Designing a minibinder against flavin reductase

The target is flavin reductase from an unclassified Sulfurihydrogenibium.

Target sequence: MNFLEKIPKPVALITVMENIMPCYNFIVLEEDPLLIGISVNTERFTHYLLNRSFDFGINFVDISHAGAINYTGRTTGEHTNKFYGTKLTKKPAKHIRSYLIEESILSLECTKKDKISFSEYTLFIGQVVNVESKNGEFKIPLAYDFRKYTYQSNEVIEF

Starting binder sequence: MSLVKQLIVIIPPEETKEENLKIVSEALERVDKDGTMTQEERDELKDDLEKLKDYFEGKITIN

Structure prediction before any mutation:
């Protein structure tokens, strides 16, 4: 696992019903229709909810919310209200029942379309049915591990 | 853990009893058609949706 700590990964906040979980394991699987995969550990409460939900949200918040991201990864929604504990604001979604996060710079509303089960993880596949985004310059959280966060550099190399 | 308590959270506030029952009814139909769930997952969700229906009808309380 140490080699993964050399590669910072974009961090999303997955919402299912009112639960929130940080996810470093998302991938665009198809662009039309837009399909996103999220890989979730079978031991997480989010995994239980995803199996019993029709939908989920994928939310990206500014780096200023890194403390909230860390909190959601260190607690379980089975015993803790994540919106209360993080001070993040529930936002009703337009096309799904799961909540979004008001503070998000980008939120994807997903309907669950398929899943692929592995030993310790399940890849949940969602079709994006709505996108909410904010204009502006934002710093997207990149995680080295469960507790270390950075964001994208202003230096851009173009070819 | 009771899935019913999680399901109540996603019901829009200030909905009428009739609207809440309609939402539950639509969810029950959707469960039967959802290809992503195992039969065990369907059965558990349907059971909790039926409890939610009884709650909105005033037949039970949810603790």
């Amino acid at each position: 696992m140490n080699f993964l700590e050399k590669i910072p990964k974009p961090v999303a906040l997955i919402t299912v019903m009112e639960n929130i979980m940080p996810c470093y394991n998302f991938i665009v699987l198809e662009e039309d229709p837009l399909l996103i995969g999220i890989s979730v550990n079978t031991e997480r409460f989010t995994h239980y909810l995803l199996n019993r939900s029709f939908d989920f949200g994928i939310n990206f918040v500014d780096i200023s919310h890194a403390g909230a991201i860390n909190y959601t990864g260190r607690t379980t929604g089975e015993h803790t209200n994540k919106f209360y504990g993080t001070k993040l604001t529930k936002k009703p979604a337009k096309h799904i029942r799961s909540y979004l996060i008001e503070e998000s710079i980008l939120s994807l509303e997903c309907t669950k379309k398929d899943k692929i089960s592995f030993s310790e993880y399940t890849l949940f596949i969602g079709q994006v049915v709505n996108v909410e985004s904010k204009n502006g310059e934002f710093k997207i959280p990149l995680a080295y591990d469960f507790r270390k966060y950075t964001y994208q550099s202003n230096e851009v190399i173009e070819f | 853990m009771s899935l019913v308590k999680q399901l109540i959270v996603i019901i829009p506030p200030e909905e009428t009893k009739e609207e809440n029952l309609k939402i539950v009814s639509e969810a029950l139909e959707r469960v039967d058609k959802d290809g992503t769930m195992t039969q065990e997952e369907r059965d558990e969700l349907k059971d909790d949706l039926e409890k939610l229906k009884d709650y909105f009808e005033g037949k039970i309380t949810i603790n």

Every structure and binding effect described here is computed rather than measured.

Is predicted binding to the target worse or better with Q6N and V31T in the binder?

Prediction: Worse. In the starting design, binder Q6 on helix 1 rests against target M17, and binder V31 on helix 2 against target F54. The variant cannot be placed reliably on the target. A shorter reach at position 6 or added polarity at 31 could be responsible. The starting sequence remains the working design.

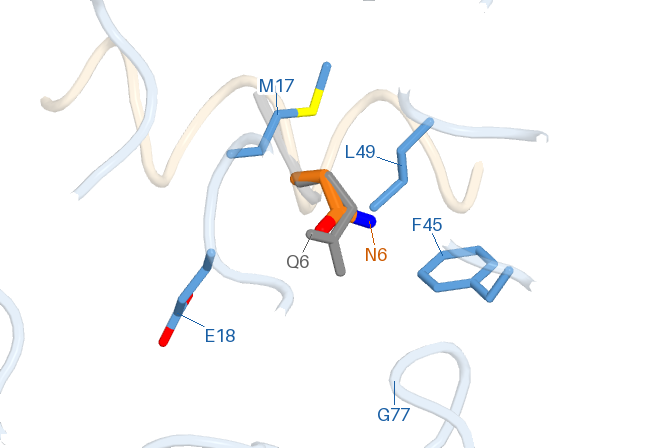
Binder change Q6N near target M17, E18, F45 and L49, with the old side chain gray, the new one orange and target residues blue. In every panel, a dashed line is a polar contact in that particular model; a bond that most other predictions lack is treated as absent in the text.

In short, what is the expected effect of V9A on binding?

Prediction: Expected to enhance it greatly. On helix 1, valine touches target E18 and Y99. Alanine keeps the E18 contact and the backbone hydrogen bond to Y99, but no longer packs against that tyrosine. The smaller side chain may let the helix settle more comfortably. V9A enters the working design.

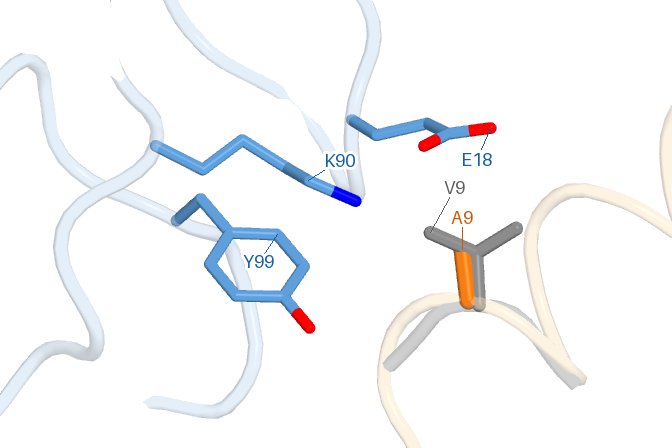
Binder change V9A beside target E18, K90 and Y99.

If I introduce A9M, what happens to binding?

Prediction: Modelled binding decreases sharply. Like alanine, methionine touches target E18 and hydrogen bonds through its backbone to target Y99, while binder Q6 gains a contact with E18. These contacts do not explain the drop, though both valine and methionine trailing alanine suggests limited room. A9 stays.

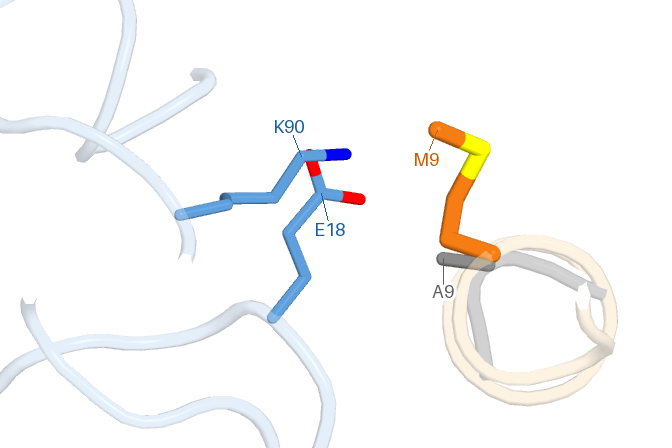
Binder change A9M beside target E18 and K90.

Is the L7I variant predicted to strengthen or weaken binding?

Prediction: Predicted to weaken it greatly. Both side chains lie against target M17 from helix 1, so the contacts offer no explanation. Isoleucine branches closer to the backbone, which may suit this helical position poorly. The working design keeps L7.

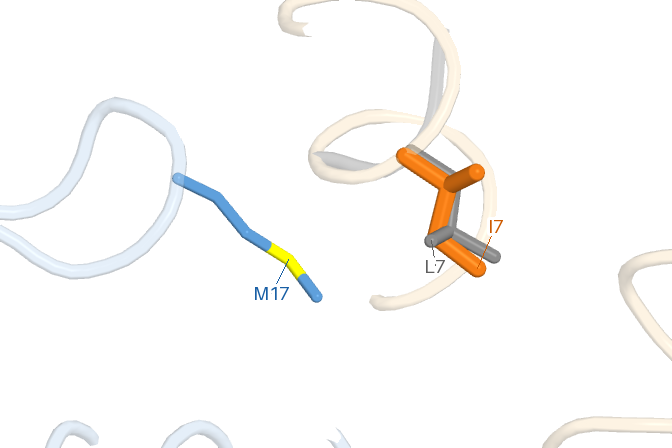
Binder change L7I next to target M17.

Is binding worse or better with L45V?

Prediction: Expected to be much worse. Binder L45 on helix 3 leans on target R52, and with valine there is no dependable bound arrangement. Arginine has a long hydrocarbon stem that leucine can cover, and valine may be too short to do so. L45 is retained.

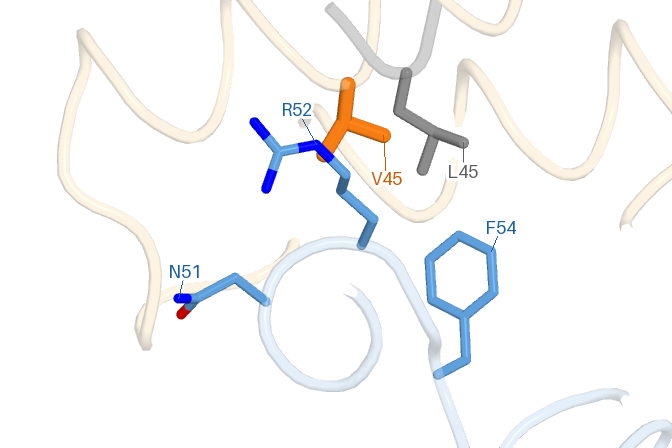
Binder change L45V near target N51, R52 and F54.

What effect should S2K and A9K together have on binding?

Prediction: Expected to diminish it. On helix 1, binder S2 touches target F45 and hydrogen bonds to the backbone of target E78. K2 lies against target F45, Y48 and E78, trading that bond for a salt bridge to E78. Binder K9 keeps alanine's contacts and adds a salt bridge to target E18, but binder L45 leaves target R52. The new charge pairs may not repay that loss or the bulk at position 9. Neither change is kept.

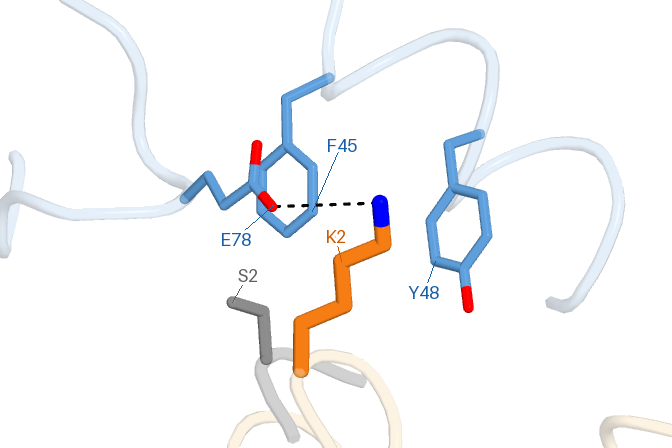
Binder change S2K among target F45, Y48 and E78.

Suppose I introduce R30L. What happens to binding?

Prediction: Computed binding falls steeply. Leucine on helix 2 still meets target F54, as arginine does, but the binder shifts. Its V31 and D34 come away from F54, and its T36 from target K113. Arginine may help hold the alignment that these neighbors need. R30 stays.

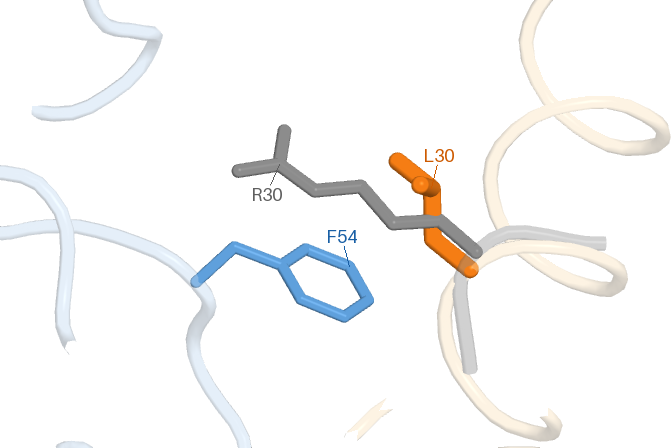
Binder change R30L beside target F54.

Is the E44A variant predicted to strengthen or weaken binding?

Prediction: Predicted to weaken it. From helix 3, binder E44 lies against target Y48 and R52, with a hydrogen bond to the tyrosine and a salt bridge to the arginine. Alanine only grazes R52. Losing the carboxylate is the likely cost, and the change is dropped.

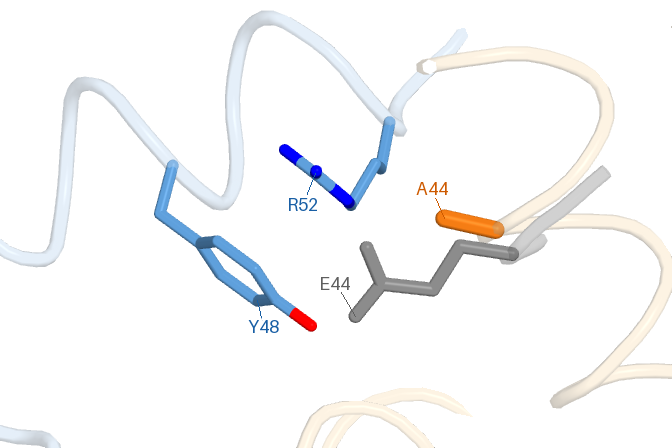
Binder change E44A facing target Y48 and R52.

Is binding worse or better with I8L and E44D?

Prediction: Modelled as better. Binder D44 keeps the packing and salt bridge with target R52 but gives up target Y48, suggesting that the charge pair matters more than the tyrosine contact. Binder M37, in a loop, also gains a contact with target S53. Position 8 on helix 1 has no lasting target contact with either residue. Credit cannot be divided between the changes, and both join V9A in the working design.

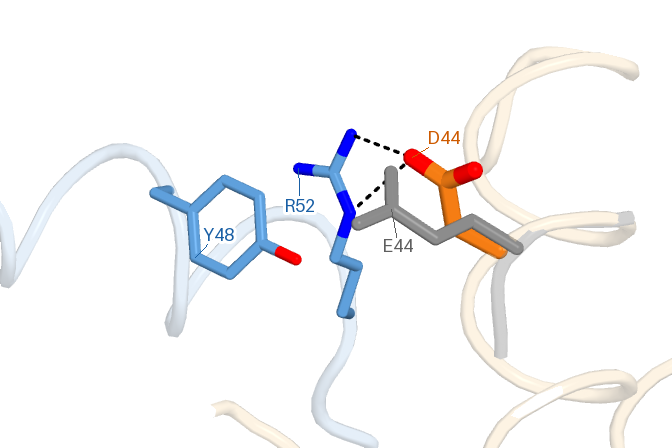
Binder change E44D facing target Y48 and R52.

Briefly, what is the expected effect of Q6E with L7K?

Prediction: Expected to diminish binding greatly. In the working design, Q6 nestles among target M17, F45 and L49 and hydrogen bonds to the backbone of target E18 and N19, while binder L7 touches M17. The variant has no trustworthy placement. Glutamate lacks glutamine's hydrogen bond donor, and new charges may be costly beside this nonpolar patch. Both changes are set aside.

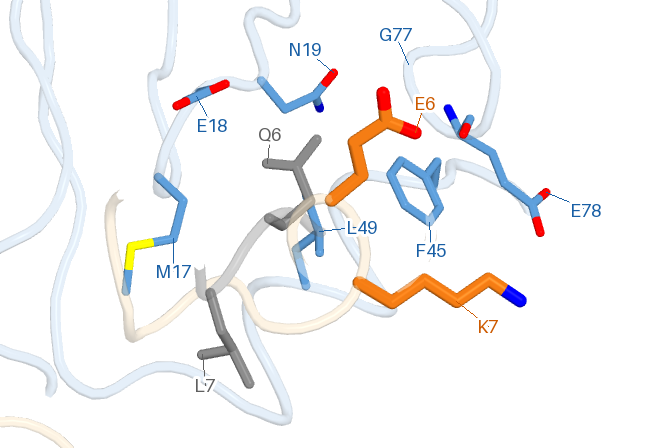
Binder changes Q6E and L7K near target M17, E18, N19, F45 and L49.

If I introduce L3Y and K5Q, what happens to binding?

Prediction: Modelled binding drops a great deal. Binder L3 on helix 1 contacts target M17, Y48 and R52. Tyrosine keeps these, reaches target L49 and hydrogen bonds to the R52 backbone. Binder K5 brushes target E18, whereas Q5 has no consistent partner. Elsewhere, packing is lost between binder M37 and target S53, and between binder D44 and R52. The larger ring may disturb its neighbors, though it is not tested alone. The working design is unchanged.

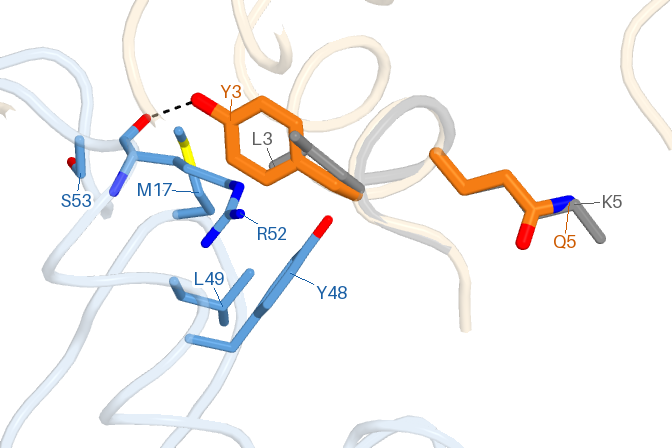
Binder changes L3Y and K5Q with target M17, Y48, L49, R52 and S53.

Is the variant with L7S and L45R predicted to strengthen or weaken binding?

Prediction: Predicted to weaken it severely. Binder L7 and L45 cover target M17 and R52 respectively, and no reliable complex emerges after the changes. Serine offers little nonpolar surface, and arginine may repel R52, so either could contribute. Both leucines stay.

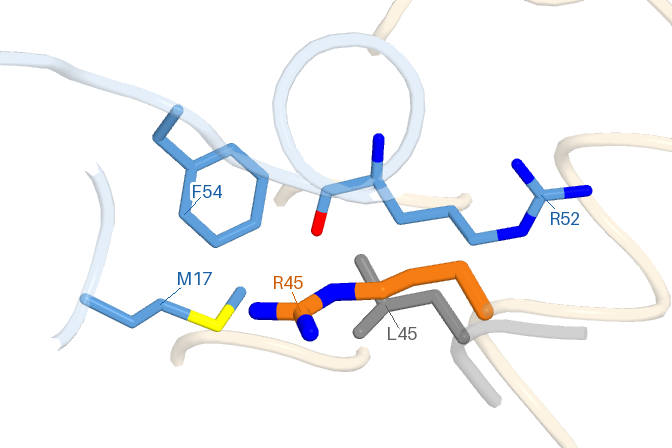
Binder change L45R, overlaid on the earlier design's pose, with target M17, R52 and F54.

Is binding worse or better with K5F and D44K?

Prediction: Computed to be far worse. Binder K5 only skims target E18, but binder D44 forms a salt bridge with target R52. The variant's position on the target is uncertain. Putting a positive charge opposite arginine is a plausible cause, although K5F may share the blame. Neither is carried forward.

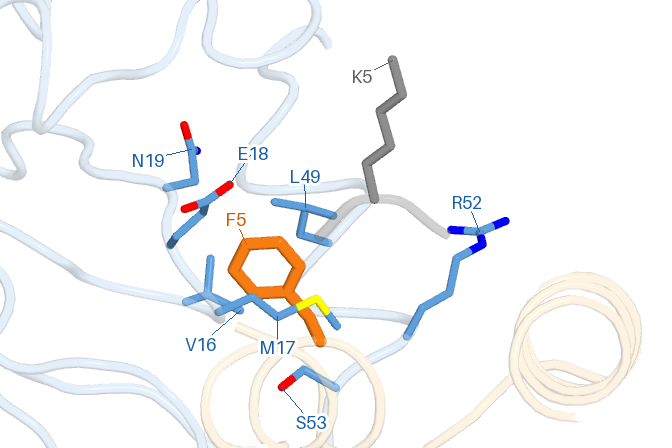
Binder change K5F, overlaid on the earlier design's pose, with target V16, M17, E18 and N19.

What is the expected effect of N20Q and V31A on binding?

Prediction: Expected to enhance it. Both sit on helix 2. Position 20 makes no persistent target contact before or after, and binder A31 touches target F54 as valine does. A smaller side chain may fit the ring more easily, but the contacts do not reveal which change helps. Both enter the working design.

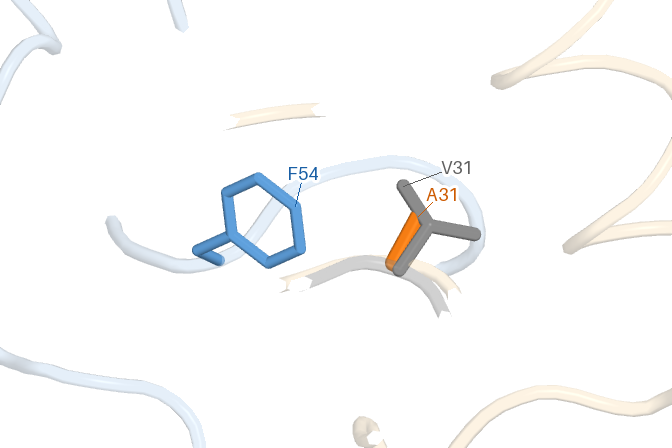
Binder change V31A next to target F54.

Suppose I introduce L7R. What happens to binding?

Prediction: Modelled binding stays about the same. Arginine exchanges leucine's contact with target M17 for a hydrogen bond to the backbone of target R52. Binder M1 gains contacts with target F45 and Y48, including a backbone hydrogen bond to Y48. Meanwhile binder L3 leaves M17, and binder Q6 loses its bonds to the backbone of target E18 and N19. Gains and losses appear to cancel, and the working design keeps L7.

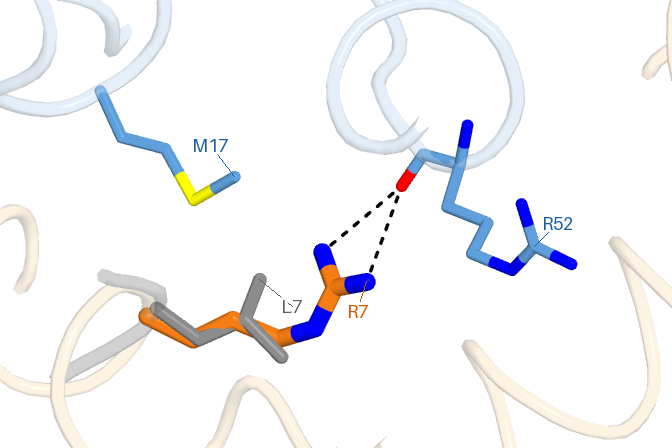
Binder change L7R near target M17 and R52.

Is the variant with I10V and A27P predicted to strengthen or weaken binding?

Prediction: Predicted to weaken it. On helix 1, binder V10 retains isoleucine's contacts with target M17, R97 and Y99. On helix 2, binder A27 hardly reaches target F54, whereas proline presses against F54 and R97. Binder E26 gains a salt bridge to R97, and binder I23 swaps its packing there for a backbone hydrogen bond. However, binder A31 loses F54 and binder T36 loses target K113. Proline may distort the helix, or valine may fill its site less well. Neither change is kept.

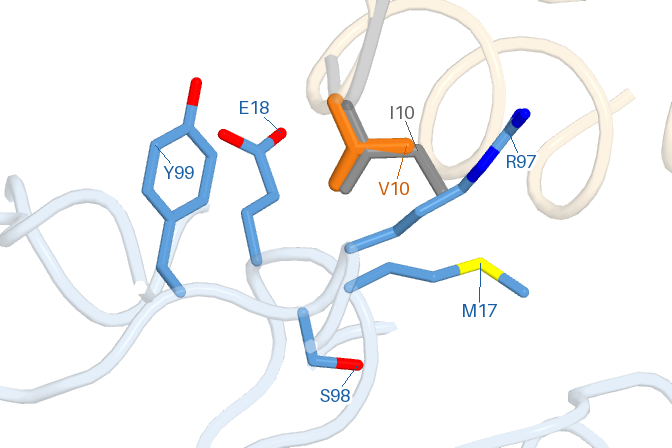
Binder change I10V among target M17, R97 and Y99.

Which design ranks best overall?

It carries I8L, V9A, N20Q, V31A and E44D. It is predicted to bind far better than the starting design, and its interface is modelled with confidence.

Final binder sequence: MSLVKQLLAIIPPEETKEEQLKIVSEALERADKDGTMTQEERDDLKDDLEKLKDYFEGKITIN

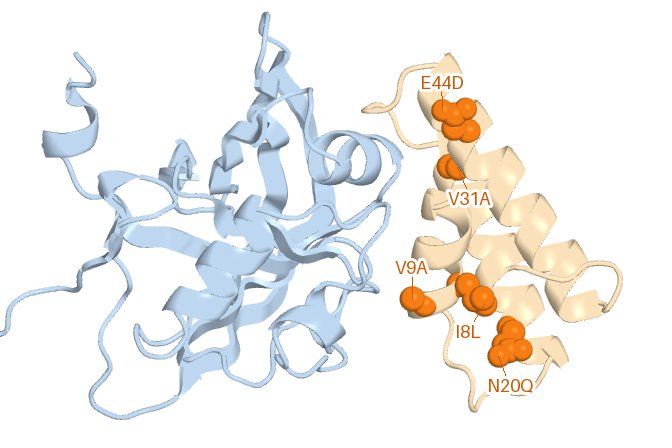
The whole final complex, with the target pale blue, the binder pale orange and side chains that differ from the start as orange spheres.

What does this target want from a binder?

The predictions favor a first helix that surrounds target M17 with the nonpolar L3, L7 and I10, while the amide of binder Q6 hydrogen bonds to the target backbone. Position 9 does best as a small alanine, the clearest gain from a single change. Position 7 tolerates arginine but not isoleucine, so hydrophobicity alone is a poor guide there.

Around target F54, they favor binder R30, with alanine at 31 supported only as part of a pair. Target R52 is best served by leucine at binder position 45 and an acidic side chain at 44. Binder T36, M37 and E41 add contacts across target N51, R52, F54 and K112 to K115, though alternatives to them are untested.

The predictions argue against bulk at position 9, leucine at 30, valine at 45 and removing the negative charge at 44. Paired changes also counsel caution about replacing Q6, enlarging L3 or putting proline in helix 2. Extra contacts in one place can accompany weaker predicted binding, so it pays to check that the packing around target R52 and F54 survives.